The target is glutamate 5-kinase.

Target sequence: MGLREELQADLAEAFNTDLADAVLAFIGEYLGPGVWDPVNETTTAQPATYTGRGVLSRYEDSRIDNINILVGDLRLTALANEVTDTPGVGHKITAPDLMDRAKQVVYLVKSVRADAASATYRIQLRKA

Starting binder sequence: DEIVELFEEAFDAMDKYADDPDEFEEYADKKYEKLDEDDEKGRRIIKFAKIFYLRWKVLKNEQ

This is the structural model for those sequences.
Amino acid sequence: MGLREELQADLAEAFNTDLADAVLAFIGEYLGPGVWDPVNETTTAQPATYTGRGVLSRYEDSRIDNINILVGDLRLTALANEVTDTPGVGHKITAPDLMDRAKQVVYLVKSVRADAASATYRIQLRKA
Amino acid sequence: DEIVELFEEAFDAMDKYADDPDEFEEYADKKYEKLDEDDEKGRRIIKFAKIFYLRWKVLKNEQ
Repeated sequence: MGLREELQADLAEAFNTDLADAVLAFIGEYLGPGVWDPVNETTTAQPATYTGRGVLSRYEDSRIDNINILVGDLRLTALANEVTDTPGVGHKITAPDLMDRAKQVVYLVKSVRADAASATYRIQLRKA
Repeated sequence: DEIVELFEEAFDAMDKYADDPDEFEEYADKKYEKLDEDDEKGRRIIKFAKIFYLRWKVLKNEQ
């Protein structure tokens, strides 16, 4: 097993055990490239969806600069090998509310960062 | 809640101390010392972070 796969397995174990109560499922969505319809002479955007699981947290106050990271922004740390597509800026992510898992909230993706091992995506979310 | 904060802080520390492994180790040791005696989840998270940091540094250097 390679080093990257070992990191992914250790992280998944943490999500299944120590973090299990905080792990949530999410759905991402975006509009893909348009498809030309020559009959109607229109271009139709192609919606795409994907799924994953991760943990939500608030940014530490020292990270909030009110320029790039605003008060109320959340970080979603997701297992990269379980996300079924690549998250991107401008995508919508629907996930439980941080304080009430019974409520689903739509967030806009403001930034996406992967660690060097590509084991996680670190996704900046802002309520839509 | 507290365990998620510890997890996220550990990942932030890896970025903060990416070029200073002695500072990362000091951070990790301090966090470990502050954990309650019976906080096995917190101990596992810190152990995970130390192992992840070493592997992450190797992969980063391979670029």

Every structure and binding outcome here is a computed prediction, not a measurement.

## Round 1: D12E

Problem: The starting binder is our baseline. What does D12E, which lengthens an acidic side chain in helix 1, do to it?

Solution: Predicted affinity is about the same, so the baseline stays. Binder D12 forms salt bridges with target R63, R75 and R122. Glutamate keeps the charge, but the variant cannot be placed reliably, so its contacts are unknown.

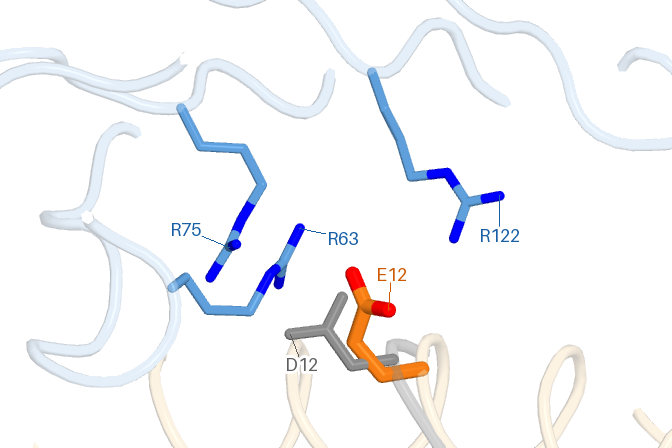
D12E beside target R63, R75 and R122, with the old side chain in gray, the new one in orange and target residues in blue. Throughout, dashed lines are the polar contacts of just the one model drawn; only those that persist from model to model count as bonds in the text.

## Round 2: L59F

Problem: How does an aromatic ring fare near the end of the binder's helix 3, with L59F?

Solution: Predicted affinity hardly moves, and leucine stays. It rests against target L3 and R4, while the variant's placement is too uncertain to say what the ring touches.

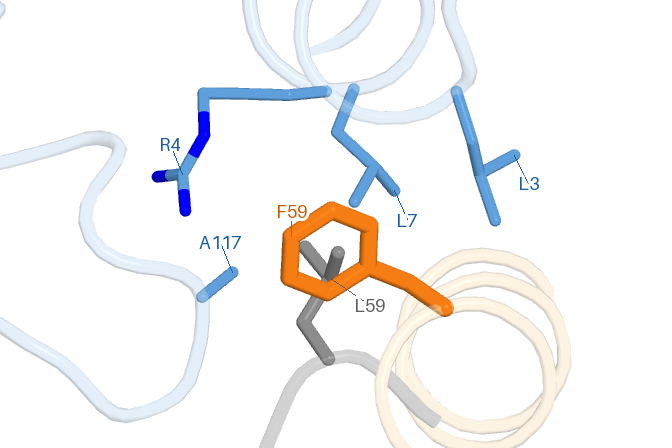
L59F with target L3, R4, L7 and A117.

## Round 3: W56N

Problem: What happens when W56N swaps a bulky ring in helix 3 for a small amide?

Solution: Predicted affinity is essentially level, and the change is not kept. Tryptophan leans on target A116, whereas asparagine hydrogen-bonds to target D115 and the A116 backbone. Binder E8 also loses its salt bridge to target R122, so gains and losses may cancel.

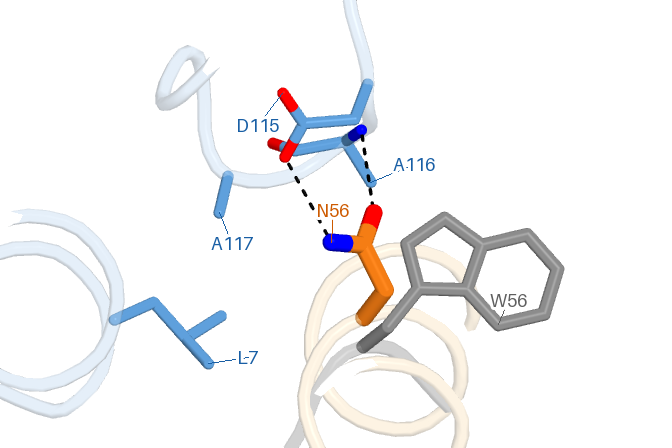
W56N with target L7, D115, A116 and A117.

## Round 4: F11I

Problem: F11I puts a smaller, branched hydrophobic residue in helix 1. Which way does the prediction go?

Solution: Predicted affinity is higher, and F11I joins the baseline. Phenylalanine touches target L11 and T120, while isoleucine lies against target R122. Binder D15 gains a hydrogen bond to the target's A116 backbone, and binder I45 reaches target D18, although salt bridges to target R63 and R113 disappear. The smaller residue may let the helices settle more comfortably.

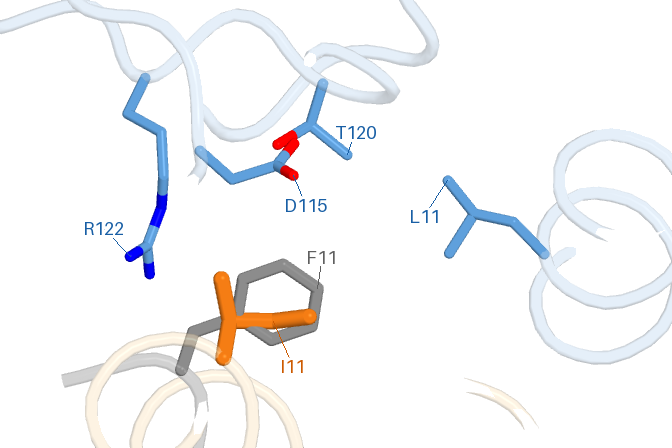
F11I among target L11, D115, T120 and R122.

## Round 5: R55M

Problem: What follows when R55M replaces a positive charge in helix 3 with a flexible, nonpolar chain?

Solution: The design has higher predicted affinity and becomes the baseline. Arginine's salt bridge to target D10 gives way to methionine's contacts with target L7 and A117. The binder shifts, bringing its M14 against target A116 and restoring the bridge from its D15 to target R113. Covering this nonpolar patch seems to be worth more than the original charge pair.

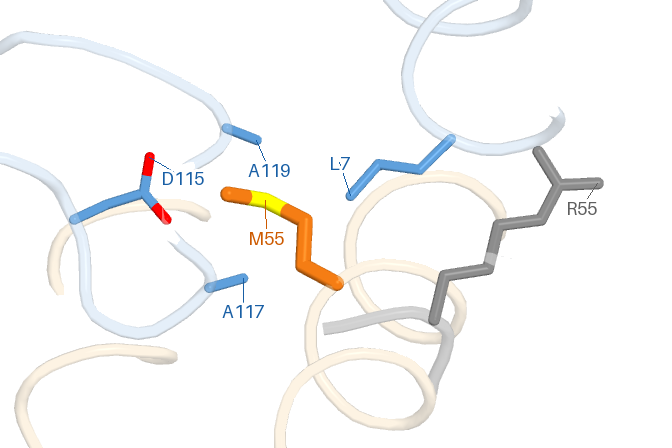
R55M with target L7, D115, A117 and A119, the old binder superimposed on the new pose.

## Round 6: L54F

Problem: Next door in helix 3, how does the larger hydrophobic residue of L54F fare?

Solution: Predicted affinity is far lower, so leucine remains. Binder L54 fits against target E6, L7 and D10. A rigid ring might crowd that target helix, but there is no dependable model of the variant's contacts to check.

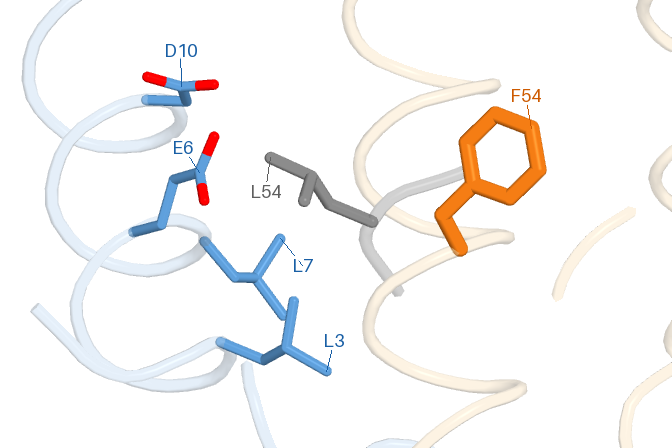
L54F overlaid on the earlier design's pose, with target L3, E6, L7 and D10.

## Round 7: E8A

Problem: What is the effect of E8A, which trims a helix 1 glutamate to a methyl group?

Solution: Predicted affinity is much lower, and the change is dropped. Binder E8 forms salt bridges with target R75 and R122 and a hydrogen bond with T77. Alanine only grazes target S57 and R75, and binder D12 trades target R122 for R63. A methyl group probably leaves this site on the target's strands underfilled.

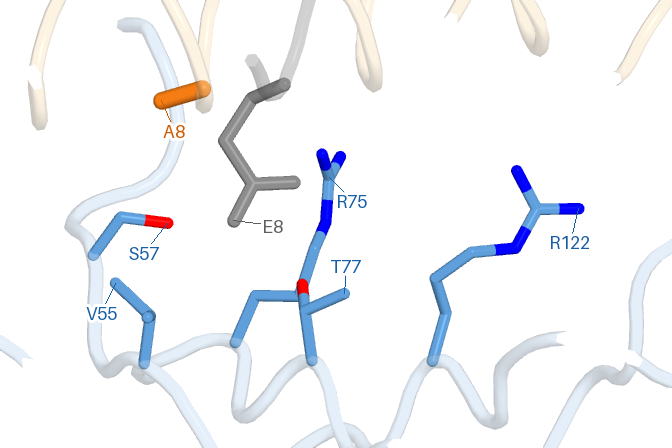
E8A with target V55, S57, R75, T77 and R122.

## Round 8: F48Y

Problem: F48Y adds a hydroxyl to a ring in helix 3. Does it matter?

Solution: It gives lower predicted affinity, so phenylalanine stays. Both rings touch target L19, and the contacts do not explain the difference. One possibility is that the hydroxyl sheds water without finding a new partner.

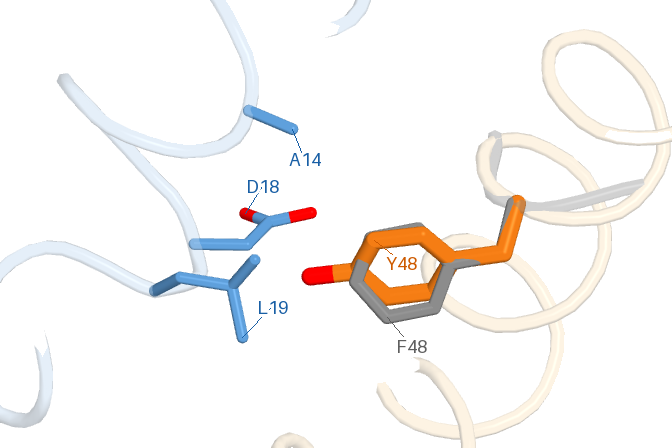
F48Y near target A14, D18 and L19.

## Round 9: F7E

Problem: How does the binder respond to F7E, an aromatic-to-acidic change in helix 1?

Solution: Predicted affinity ends up far lower, and the baseline holds. Binder F7 nestles among target L11, F15, L19 and T77. The variant's position is uncertain, but burying a charge in this mostly oily pocket would likely be costly.

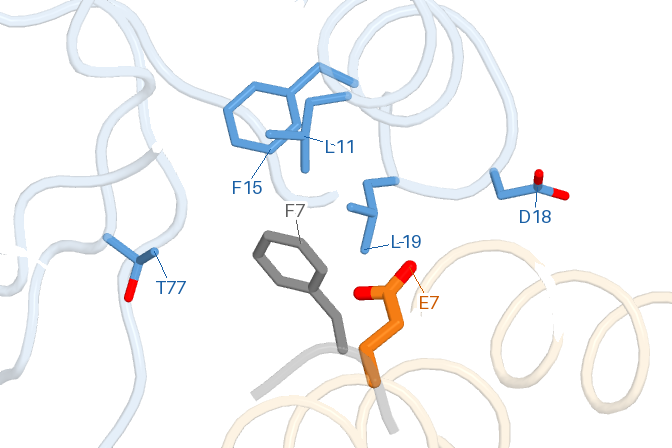
F7E overlaid on the earlier design's pose, with target L11, F15, D18, L19 and T77.

## Round 10: I51R

Problem: What comes of placing a long, positive side chain in helix 3 with I51R?

Solution: Predicted affinity is lower, and isoleucine is retained. It sits against target D10 and L11, whereas arginine forms salt bridges with target E6 and D10. The binder shifts, and its M14 leaves target A116. The new charge pairs apparently fail to repay the lost nonpolar contact.

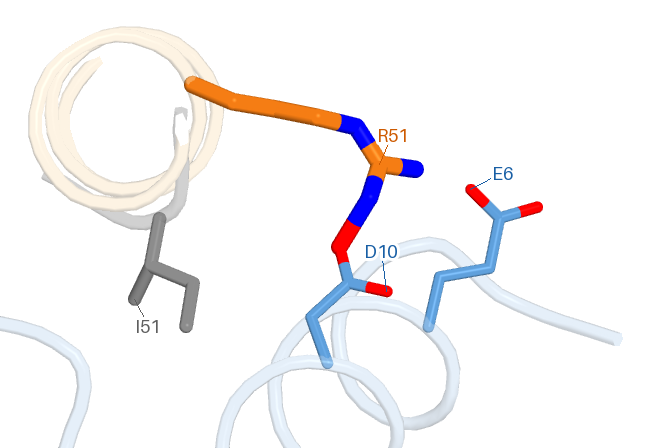
I51R with target E6 and D10, the old binder superimposed on the new pose.

## Round 11: R44I

Problem: Earlier in helix 3, R44I makes the opposite swap. What is the result?

Solution: Predicted affinity is higher, and R44I is carried forward. Arginine forms a salt bridge with target D18, while isoleucine simply rests against that loop residue. Binder F7 also loses touch with target T77. These contacts offer no clear explanation, though exposed salt bridges often contribute little because water competes for the charges.

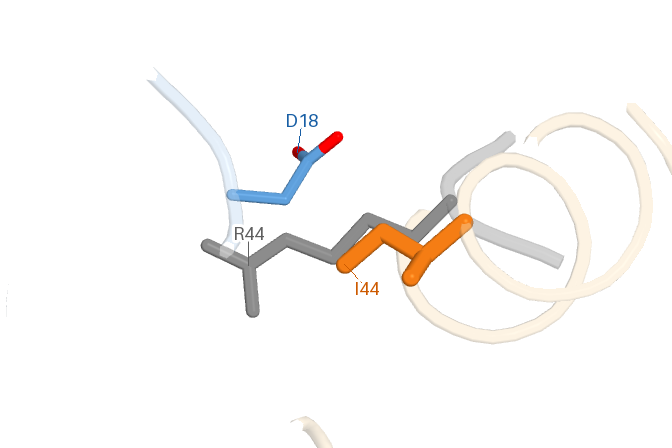
R44I beside target D18.

## Round 12: D15L

Problem: D15L replaces a helix 1 acid with a nonpolar residue of similar shape. How does it compare?

Solution: The variant has lower predicted affinity and is set aside. Binder D15 lies near the like charge of target D115, but it also pairs with target R113 and hydrogen-bonds to the A116 backbone. Leucine touches target D115 and A116 without those polar bonds, whose loss seems to outweigh any relief from repulsion.

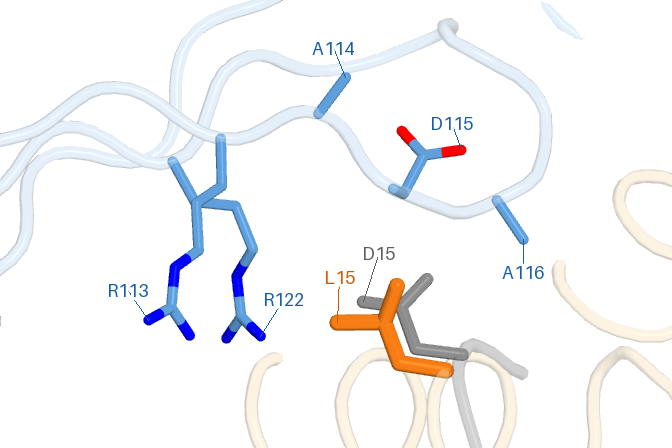
D15L with target R113, A114, D115, A116 and R122.

## Round 13: E8I

Problem: Back at binder position 8, what does the branched, uncharged side chain of E8I do?

Solution: Predicted affinity is roughly unchanged, so glutamate stays. Isoleucine gives up the salt bridges to target R75 and R122 and the hydrogen bond to T77, yet still lies against R75 and T77. Set beside alanine, this suggests that a snug fit can stand in for the polar bonds.

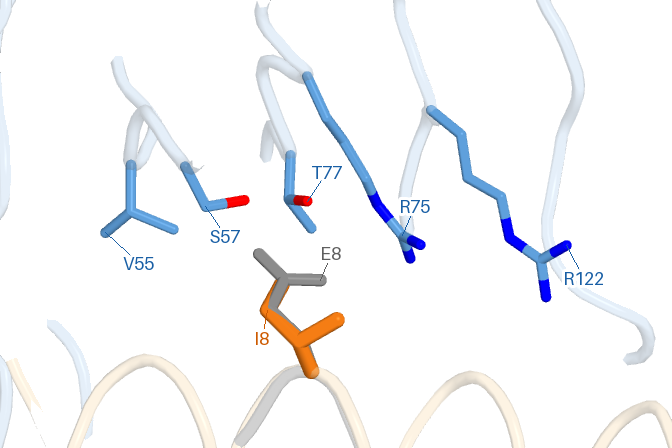
E8I with target V55, S57, R75, T77 and R122.

## Round 14: E8M

Problem: And what about E8M, with an unbranched nonpolar chain at the same spot?

Solution: Predicted affinity comes out lower, leaving the baseline intact. Methionine touches target V55 and T77 but misses R75, and binder D15 loses its bridge to target R113. Glutamate and isoleucine each engage both R75 and T77 on the target, which may be what this position needs.

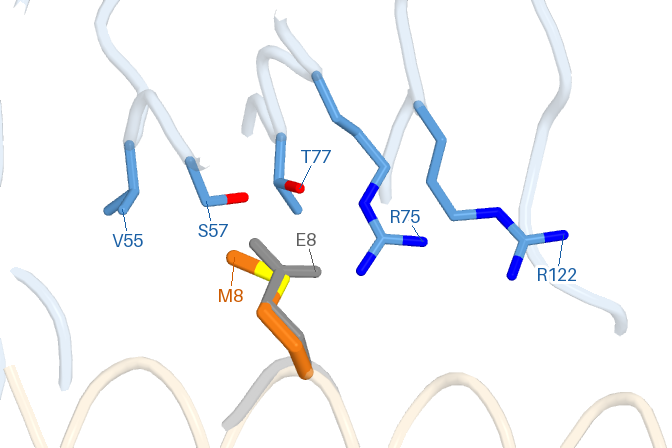
E8M with target V55, S57, R75, T77 and R122.

## Round 15: A18D

Problem: What happens when A18D adds an acid to the loop after helix 1?

Solution: The result is lower predicted affinity, so alanine remains. It only brushes target A116, while aspartate makes fuller contact. Pressing a charge against a nonpolar side chain, with no salt bridge in return, may account for the loss.

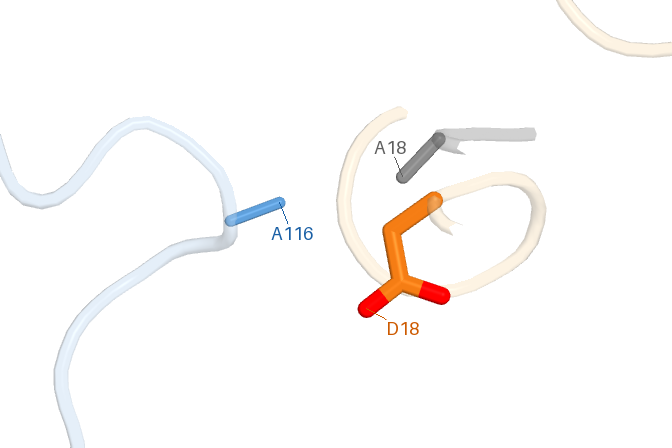
A18D beside target A116.

## Round 16: L54F

Problem: How does L54F behave now that the baseline includes R44I?

Solution: Predicted affinity is lower, by a smaller margin than before, and leucine again stays. Binder L54 touches target E6 and L7, whereas phenylalanine keeps only L7. The larger ring appears to fit this helix surface less well.

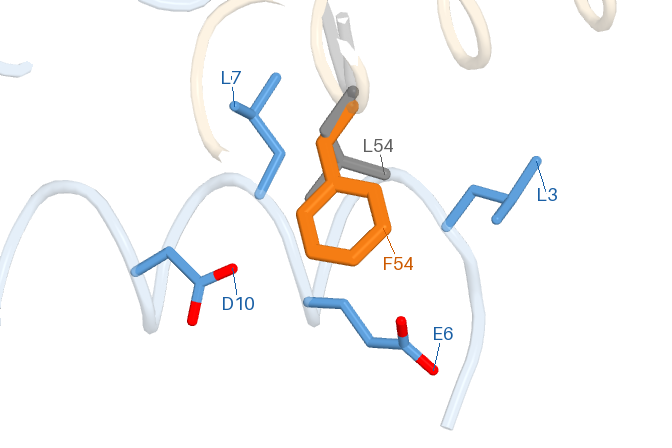
L54F with target L3, E6, L7 and D10.

## Round 17: L59Y

Problem: L59Y puts a hydroxyl-bearing ring near the end of helix 3. What is its effect?

Solution: Predicted affinity is higher, and L59Y enters the baseline. Leucine by now touches target A116, as does tyrosine, and binder V58 gains contact with target A117. The benefit may come through that neighbor. The neutral L59F change was made on a different baseline, so it does not isolate the hydroxyl's role.

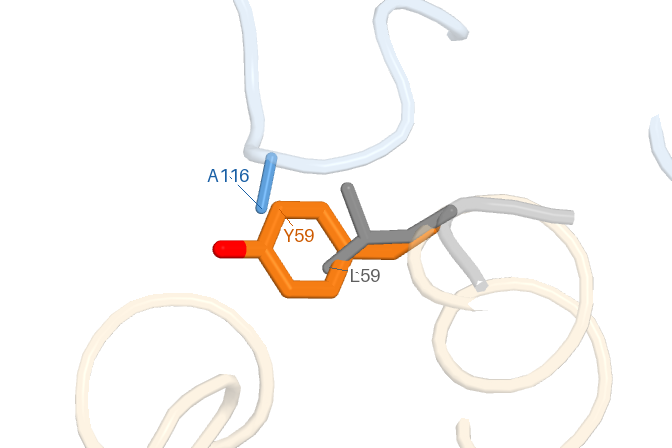
L59Y beside target A116.

## What the target wants

The best design carries F11I/R44I/R55M/L59Y. Its predicted affinity is far higher than the starting binder's, and its interface is modelled with confidence.

Final binder sequence: DEIVELFEEAIDAMDKYADDPDEFEEYADKKYEKLDEDDEKGRIIIKFAKIFYLMWKVYKNEQ

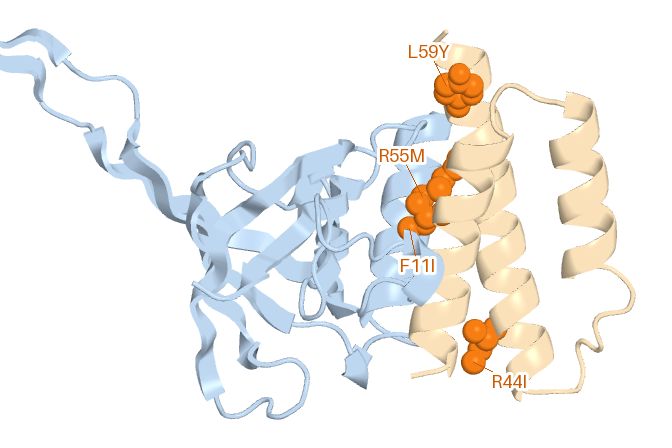
The final complex, with the target in pale blue, the binder in pale orange and the side chains of F11I/R44I/R55M/L59Y as orange spheres.

The predictions favor a hydrophobic center with polar bonds around it. On helix 1, binder F7 supplies an aromatic ring to target L11, F15, L19 and V55, while position 11 prefers isoleucine to phenylalanine. Binder E8 and D12 offer acids to target R75 and R122, although isoleucine serves about as well at position 8. Binder D15 adds a hydrogen bond to the target's A116 backbone and, in the final design, a salt bridge to target R122.

On helix 3, the predictions favor nonpolar side chains. Binder I44 and F48 meet target D18 and L19, respectively, and binder I51, L54, M55 and V58 follow the target helix bearing L7 and L11. Tyrosine suits binder position 59, beside target A116.

The changes they disfavor are an acid at binder position 7 or 18, arginine at 44, 51 or 55, alanine or methionine at 8, leucine at 15, tyrosine at 48 and phenylalanine at 54. Along helix 3 especially, a well-fitting nonpolar side chain is predicted to do more than an arginine reaching for a nearby target acid.